Substitutions in a nanobody directed at a sporulation protein from Oscillospiraceae bacterium

The starting design was a 124-residue nanobody (VHH) that could not be placed reliably on its target, a sporulation protein from Oscillospiraceae bacterium. All structures and binding outcomes described here were computed rather than measured.

Starting design: QVQLQESGGGLVQAGDSLRLSCAASGRTSSIYAMGWFRQAPGKEREFVAGIFWGADFTHYADFVKGRFTISRDNVKNTVYLQMNSLKPEDTAVYYCAASVGDVDLSRSGNYDYWGQGTQVTVSS

Target: MRQKSDLLARAIRYLDIPREALPGGFGITVSGQSSMTVRGCRRILHYSAERIRLLLGGKRALSICGRGLVCTVFEGGQATVEGLIETIGFEEVKRDAP

A model of the two together, with the target as the first chain:
């Protein structure tokens, strides 16, 4: 279960909100299960064929899970992820102190 | 545990090239990313380059300006830093680092294991 209850359900609702109304300046476009463009991402936090995690504004991260995932574009505050996308969710960035 | 060993440092002249290597050993299957940092005398350690392990995604500090290239050899569990067009201001101890979790490649506090460093000295 995600740290916040119903984060996946809330992410679906945010995807229905017009992009110009989103605070923090991020937007997400998904084409089927094969391609996803994220606008307003700042850093990649995790990158593997099974999971790509992107830092959005603040301490919010976008977690993309699937198979054969590659980030084909990462520049200008935009990321394009291709592969078989299975799960998309919002998560809070954990503190990374050793 | 992961252990990192840098090599390839030395004294070169401005304009020369040098290739640093960092061999990882131990529980290397847990590594998700590796990076290079450097520290000149009297300065704070600063990010140079990073790479996610198992993918061709790299990130460079602005001062690199295309002069350095990070790469990996997963068979040898080794990451490289090819440094071209070296300048006297590149003089520093260069450290290799590895992360076994989520990492902003440019943040030193996100790395779990560190090498002992290799000296690079660039004379004018």
């Amino acid at each position: 279960m995600r740290q916040k209850s119903d984060l996946l359900a809330r992410a679906i609702r945010y995807l229905d909100i017009p992009r110009e109304a989103l605070p923090g300046g991020f937007g997400i476009t998904v084409s089927g299960q094969s391609s996803m463009t994220v606008r307003g991402c700042r850093r990649i936090l995790h990158y593997s064929a099974e999971r790509i995690r992107l830092l959005l504004g603040g301490k919010r991260a976008l977690s993309i899970c699937g198979r054969g995932l590659v980030c084909t574009v990462f520049e200008g505050g935009q990321a394009t992820v291709e592969g078989l996308i299975e799960t998309i969710g919002f998560e809070e960035v954990k503190r990374d102190a050793p | 545990q992961v252990q990192l060993q840098e090599s390839g440092g030395g004294l070169v002249q401005a304009g020369d090239s040098l290739r640093l290597s960092c061999a990882a050993s131990g529980r290397t299957s847990s590594i998700y990313a590796m990076g290079w940092f450097r520290q000149a005398p009297g300065k704070e350690r600063e990010f140079v380059a990073g790479i996610f392990w198992g993918a061709d995604f790299t990130h460079y500090a602005d001062f690199v300006k295309g002069r350095f290239t990070i790469s990996r050899d997963n068979v040898k569990n080794t990451v490289y830093l090819q440094m071209n067009s070296l300048k006297p201001e590149d003089t520093a101890v260069y450290y290799c680092a590895a992360s076994v979790g989520d990492v902003d490649l440019s943040r030193s506090g996100n790395y779990d294991y560190w090498g002992q460093g290799t000296q690079v000295t660039v004379s004018s």

Residues were numbered sequentially along each chain, not by an antibody numbering scheme. Each candidate was made from, and compared with, the best design up to that point, termed the reference.

(1) The substitution p.Asn110Lys, in CDR3 of the binder, was predicted to be damaging. It exchanged a short, neutral amide for a long, positively charged side chain. Neither design had a dependable position on the target, so the loss could not be traced to a contact. The starting design remained the reference.

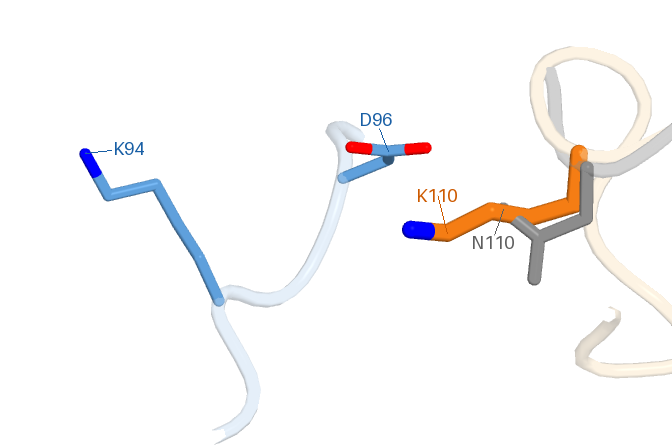
Binder substitution p.Asn110Lys with target Lys94 and Asp96, the old binder laid onto the new pose, showing the old side chain in gray, the new one in orange and target residues in blue. Here and below, any dashes link polar atoms that lie close in one sampled model; the text goes by what most predictions agree on, which may be fewer bonds.

(2) A candidate carrying p.Asp104Tyr in CDR3 underperformed in silico. A small acidic side chain gave way to a large aromatic one, but the binder's placement was uncertain both before and after, leaving no structural explanation. The substitution was not kept.

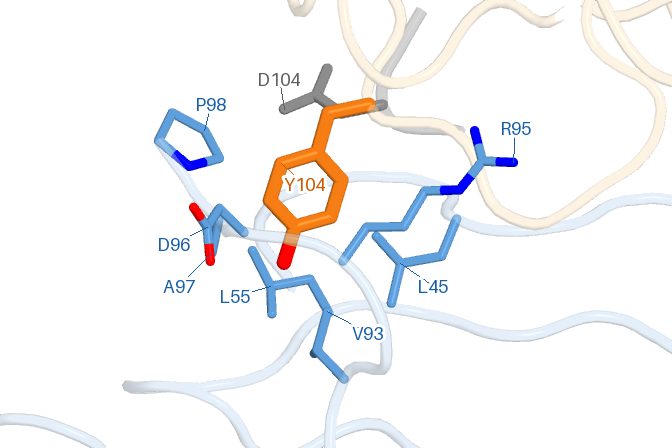
Binder substitution p.Asp104Tyr with target Leu45, Leu55, Val93 and Arg95 to Pro98.

(3) The CDR3 substitution p.Ser106Glu was predicted to be tolerated, with no clear gain or loss. Whereas the serine's contacts could not be assigned, the longer, negatively charged glutamate formed a salt bridge with target Arg43. This pairing was not enough to set the candidate apart, and the reference was unchanged.

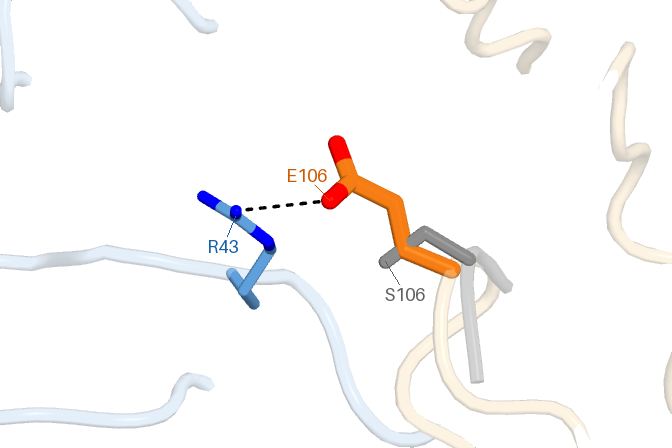
Binder substitution p.Ser106Glu with target Arg43.

(4) Combining p.Ala55Ile in CDR2 with p.Arg107Glu in CDR3 gave a predicted loss. The former added hydrophobic bulk and the latter reversed a charge. With no trustworthy pose and neither substitution tested alone, the cause remained unknown. Both were dropped.

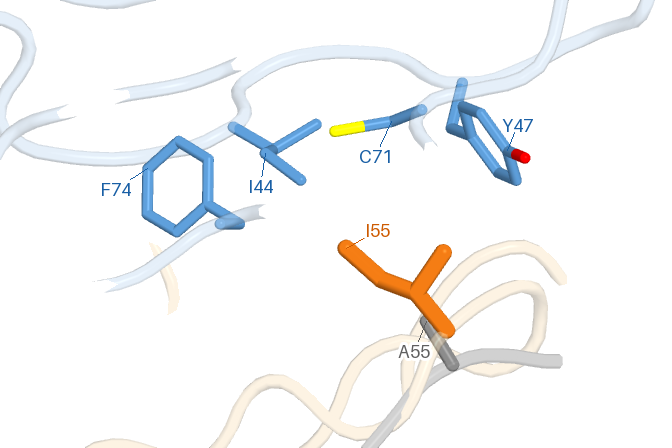
Binder substitution p.Ala55Ile with target Ile44, Tyr47, Cys71 and Phe74, the old binder laid onto the new pose.

(5) In CDR2, p.Phe57Val was expected to hurt binding. It replaced a broad aromatic ring with a small, branched aliphatic group. The complex was again too poorly defined to show what had been lost, and the binder kept Phe57.

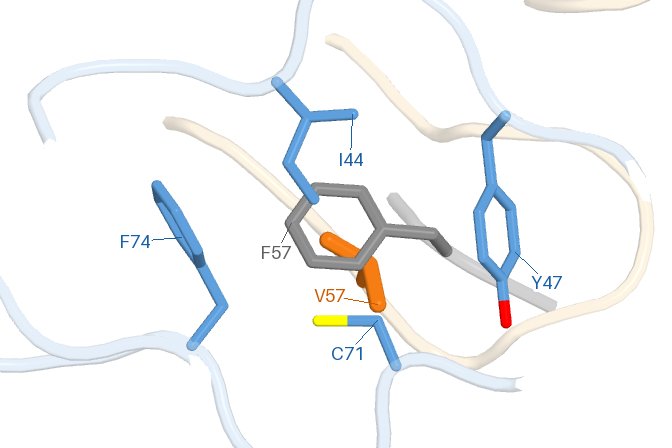
Binder substitution p.Phe57Val with target Ile44, Tyr47, Cys71 and Phe74.

(6) The CDR1 substitution p.Tyr32Asn produced a large predicted gain. The previously unsettled binder now had a defined pose, in which Asn32 hydrogen-bonded to the backbone of target Leu45 and Tyr47 and rested against His46. An asparagine amide can both donate and accept hydrogen bonds, which suits the exposed backbone of a strand. The much larger tyrosine may have prevented so close an approach. This candidate became the reference.

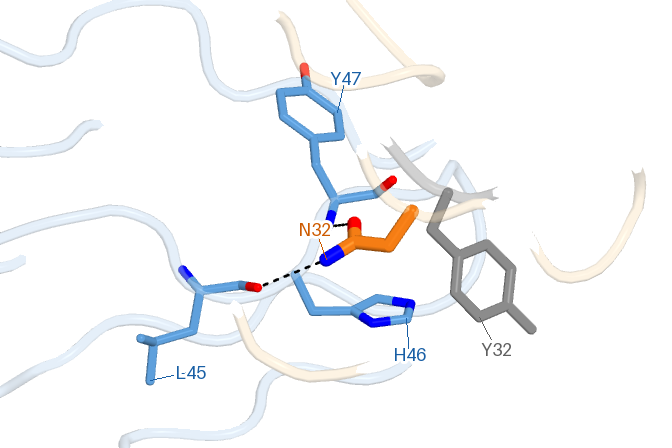
Binder substitution p.Tyr32Asn with target Leu45, His46 and Tyr47.

(7) Introduced into the Asn32 background, p.Asp104Tyr in CDR3 was predicted to be advantageous. Binder Asp104 had lain against target Arg43 and formed a salt bridge with it. Tyrosine gave up the charge pairing but stayed against Arg43, and it also reached target Leu45, Leu55, Ala97 and Pro98. Covering this largely nonpolar surface probably outweighed the lost salt bridge. The same substitution had underperformed in candidate 2, suggesting that its benefit depended on the pose obtained with Asn32. Tyr104 was carried forward in the new reference.

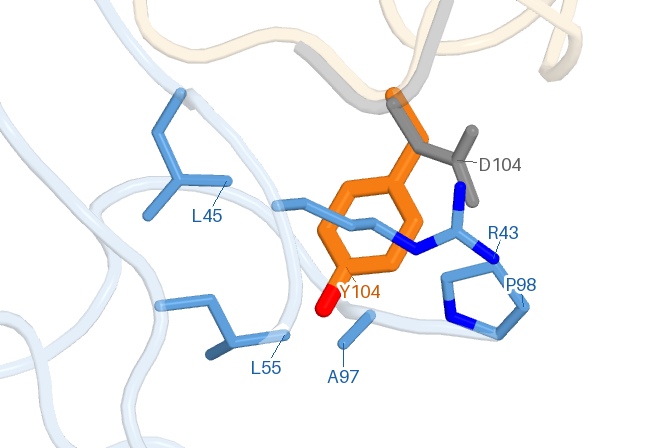
Binder substitution p.Asp104Tyr with target Arg43, Leu45, Leu55, Ala97 and Pro98.

(8) With p.Phe57Tyr in CDR2, the modelled interface deteriorated sharply. Binder Phe57 had occupied a hydrophobic patch formed by target Ile44, Tyr47, Cys71 and Phe74. Tyrosine no longer met Cys71, although it kept the other neighbours. Since the side chains differ only by a hydroxyl, the site probably lacked either room or a hydrogen-bonding partner for that group. Phe57 was retained.

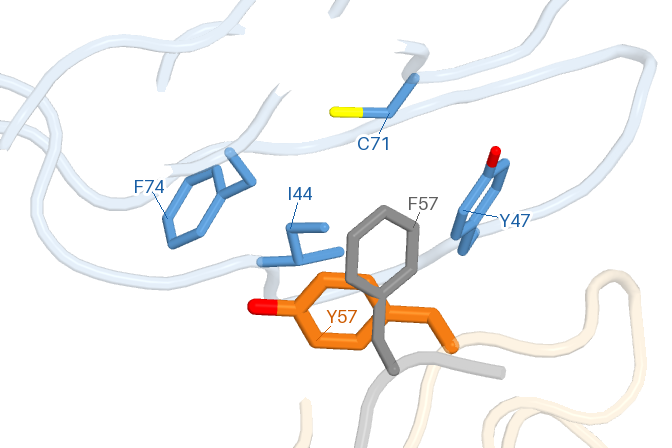
Binder substitution p.Phe57Tyr with target Ile44, Tyr47, Cys71 and Phe74.

(9) The candidate with p.Asn110Tyr in CDR3 performed about as well as the reference in silico. The backbone of binder Asn110 had hydrogen-bonded to target Arg95, whereas tyrosine leaned against the same arginine. One kind of contact may have roughly compensated for the other. The substitution was not adopted.

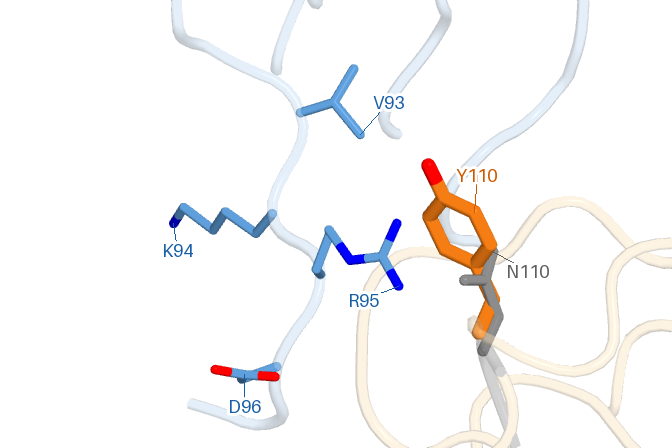
Binder substitution p.Asn110Tyr with target Val93, Lys94, Arg95 and Asp96.

(10) The CDR2 substitution p.Phe57Gln was predicted to be severely damaging. Glutamine still met target Ile44 and Tyr47 but lost the contacts that phenylalanine had made with Cys71 and Phe74. A flexible, polar amide was presumably a poor replacement for a flat, nonpolar ring. Taken with candidate 8, this suggested that the patch disfavored polar groups. The reference stood.

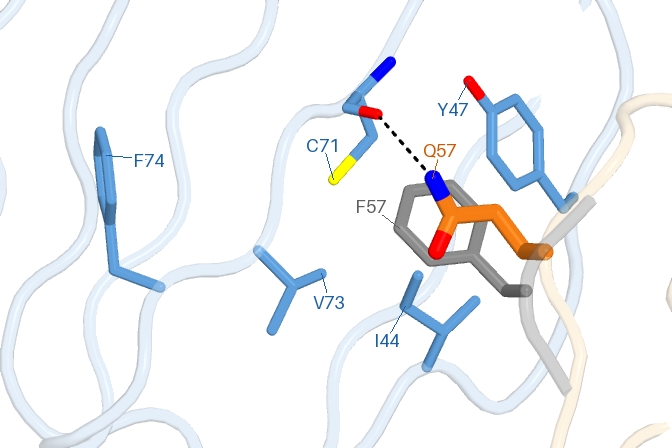
Binder substitution p.Phe57Gln with target Ile44, Tyr47, Cys71, Val73 and Phe74.

(11) Together, p.Asn32Ser in CDR1 and p.Tyr104Met in CDR3 caused a large predicted loss. In the reference, Asn32 had bonded to the target backbone and Tyr104 had covered the surface around target Leu45 and Leu55, but the candidate could no longer be positioned with confidence. Serine may have been too short to reproduce the amide's bonds, and methionine lacked the ring's broad face. Their contributions could not be separated, and neither was kept.

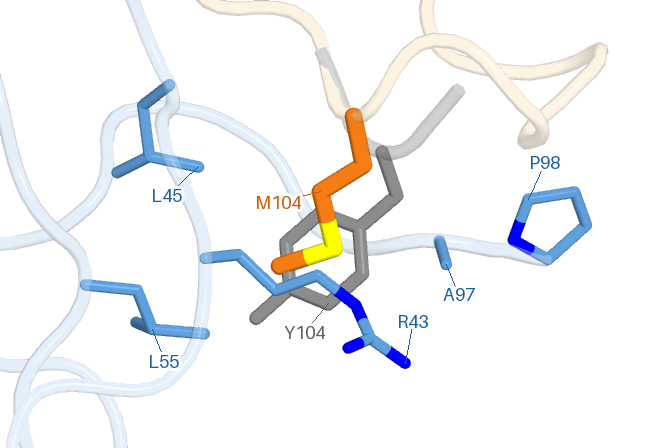
Binder substitution p.Tyr104Met with target Arg43, Leu45, Leu55, Ala97 and Pro98.

(12) The CDR2 pair p.Gly54Leu and p.Phe57Leu underperformed in silico. Binder Gly54 had only grazed target Tyr47, and Leu54 gained a contact with Ser48. Binder Leu57, however, retained only Tyr47 from the target's hydrophobic patch, losing Ile44, Cys71 and Phe74. Poorer filling of the patch would agree with the other results at position 57, but a cost from Leu54 could not be excluded. The pair was set aside.

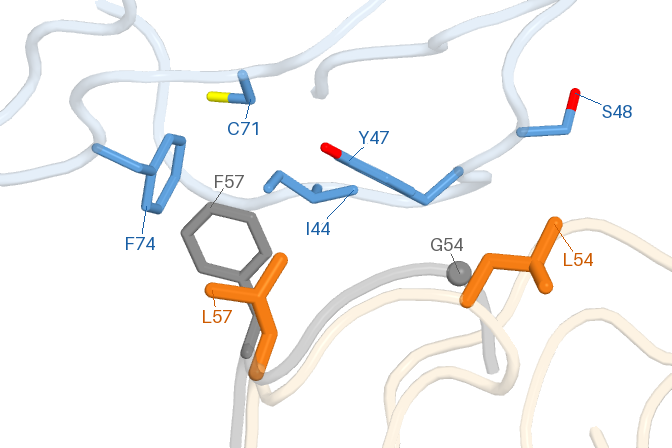
Binder substitutions p.Phe57Leu and p.Gly54Leu with target Ile44, Tyr47, Ser48, Cys71 and Phe74.

(13) In CDR3, p.Asp102Trp was expected to hurt binding greatly. Binder Asp102 had formed a salt bridge with target Arg53, hydrogen-bonded to the backbone of Lys94 and lain against Leu45, thereby linking the target's strands to its C-terminal loop. With tryptophan, the pose became uncertain. Removal of the carboxylate, the added bulk or both could have been responsible. Asp102 stayed in the reference.

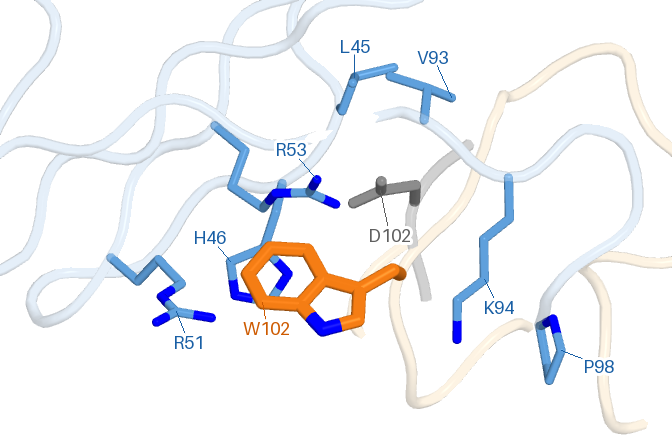
Binder substitution p.Asp102Trp with target residues including Leu45, Arg53 and Lys94.

(14) A candidate combining p.Gly54Arg in CDR2 with p.Ser106Glu in CDR3 outperformed the reference in silico. Binder Arg54 settled against target Ser48, where glycine had merely brushed Tyr47. Binder Ser106 had made no consistent contact, whereas Glu106 formed a salt bridge with target Arg43, the former partner of Asp104. Either new contact could have helped. Arg54 was never tested alone, and Glu106 had been neutral on its own in the poorly placed starting design, so neither could be given the credit. Both entered the new reference.

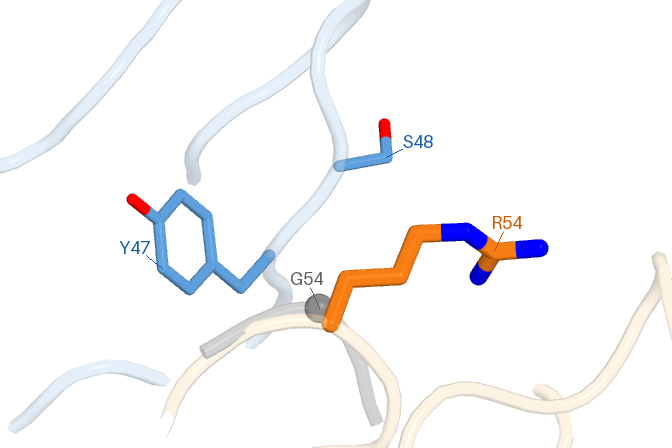
Binder substitution p.Gly54Arg with target Tyr47 and Ser48.

(15) The CDR3 substitution p.Asn110Asp was predicted to be tolerated, leaving the outcome essentially unchanged. Binder Asn110 had touched target Arg95 and bonded to it through its own backbone, while aspartate made no lasting contact. Arg95 also lost its hydrogen bond with binder Ser99 and its salt bridge with binder Asp112, and it lay close to the like charge of binder Arg107. Binder Arg54 shifted from target Ser48 to Tyr47. These mostly unfavorable changes did not explain the neutral result. Asn110 was retained.

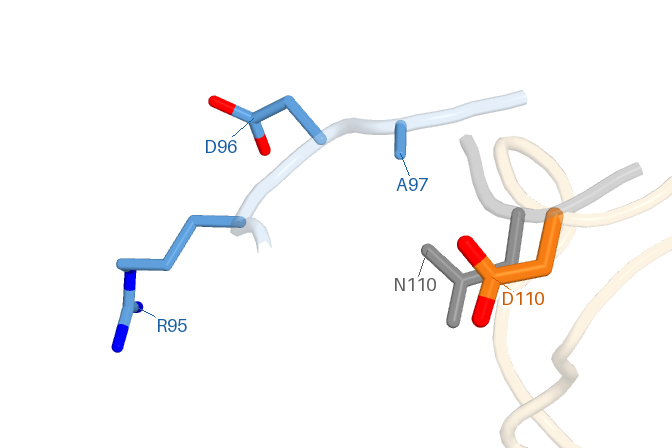
Binder substitution p.Asn110Asp with target Arg95, Asp96 and Ala97.

(16) With p.Asn32Thr in CDR1, the modelled interface deteriorated substantially. Threonine stayed against target His46, and binder Arg54 gained a contact with target Tyr47, but the hydrogen bonds from position 32 to the backbone of Leu45 and Tyr47 disappeared. A hydroxyl on a short, branched side chain probably could not span the backbone groups that the amide had bridged. Being smaller than the original tyrosine thus appeared insufficient at this position. The substitution was not kept.

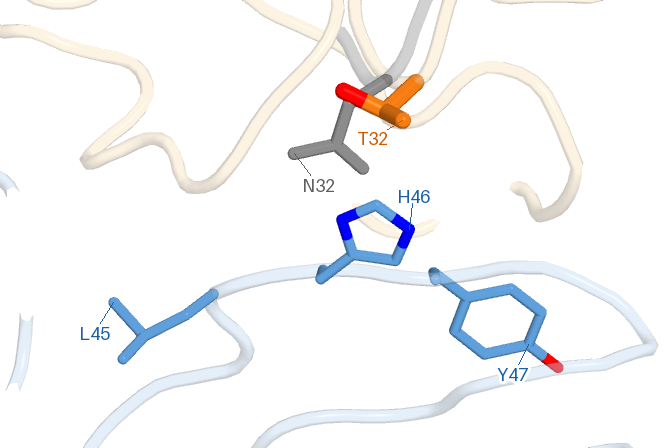
Binder substitution p.Asn32Thr with target Leu45, His46 and Tyr47.

The best design overall was candidate 14, which carried p.Tyr32Asn, p.Gly54Arg, p.Asp104Tyr and p.Ser106Glu. It far outperformed the starting design in silico, and its interface was predicted with confidence.

Final design: QVQLQESGGGLVQAGDSLRLSCAASGRTSSINAMGWFRQAPGKEREFVAGIFWRADFTHYADFVKGRFTISRDNVKNTVYLQMNSLKPEDTAVYYCAASVGDVYLERSGNYDYWGQGTQVTVSS

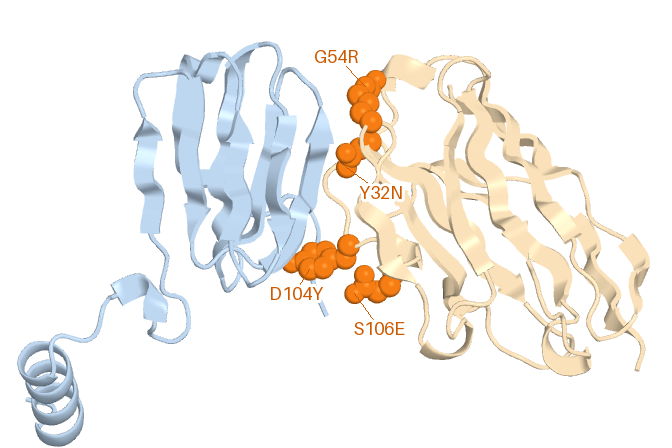
The whole final complex, with the target in pale blue, the binder in pale orange and the side chains that differ from the starting design as orange spheres.

The predictions favored a binder built around the target strand from Arg43 to Ser48, with hydrogen bonds to its backbone and nonpolar packing against its side chains. Asparagine at binder position 32 brought the clearest gain, and binder Val103 paired backbone to backbone with target Leu45. Position 57 was best served by phenylalanine, set against target Ile44, Tyr47, Cys71 and Phe74, with binder Phe52 and Ala55 packing nearby. Once Asn32 was present, tyrosine was preferred to aspartate at position 104, over target Leu45 and Leu55.

Around this core, the favored design met the target's arginines with acidic side chains: binder Asp102 with Arg53, Glu106 with Arg43 and Asp112 with Arg95. Of these, Asp102 had the strongest support, since Glu106 gave a gain only in a candidate that also introduced Arg54, and Asp112 was never varied. Binder position 110 was comparatively permissive in the defined pose, accepting tyrosine or aspartate. The predictions argued against tyrosine or threonine at binder position 32, smaller or more polar side chains at position 57, and a bulky, uncharged ring in place of Asp102.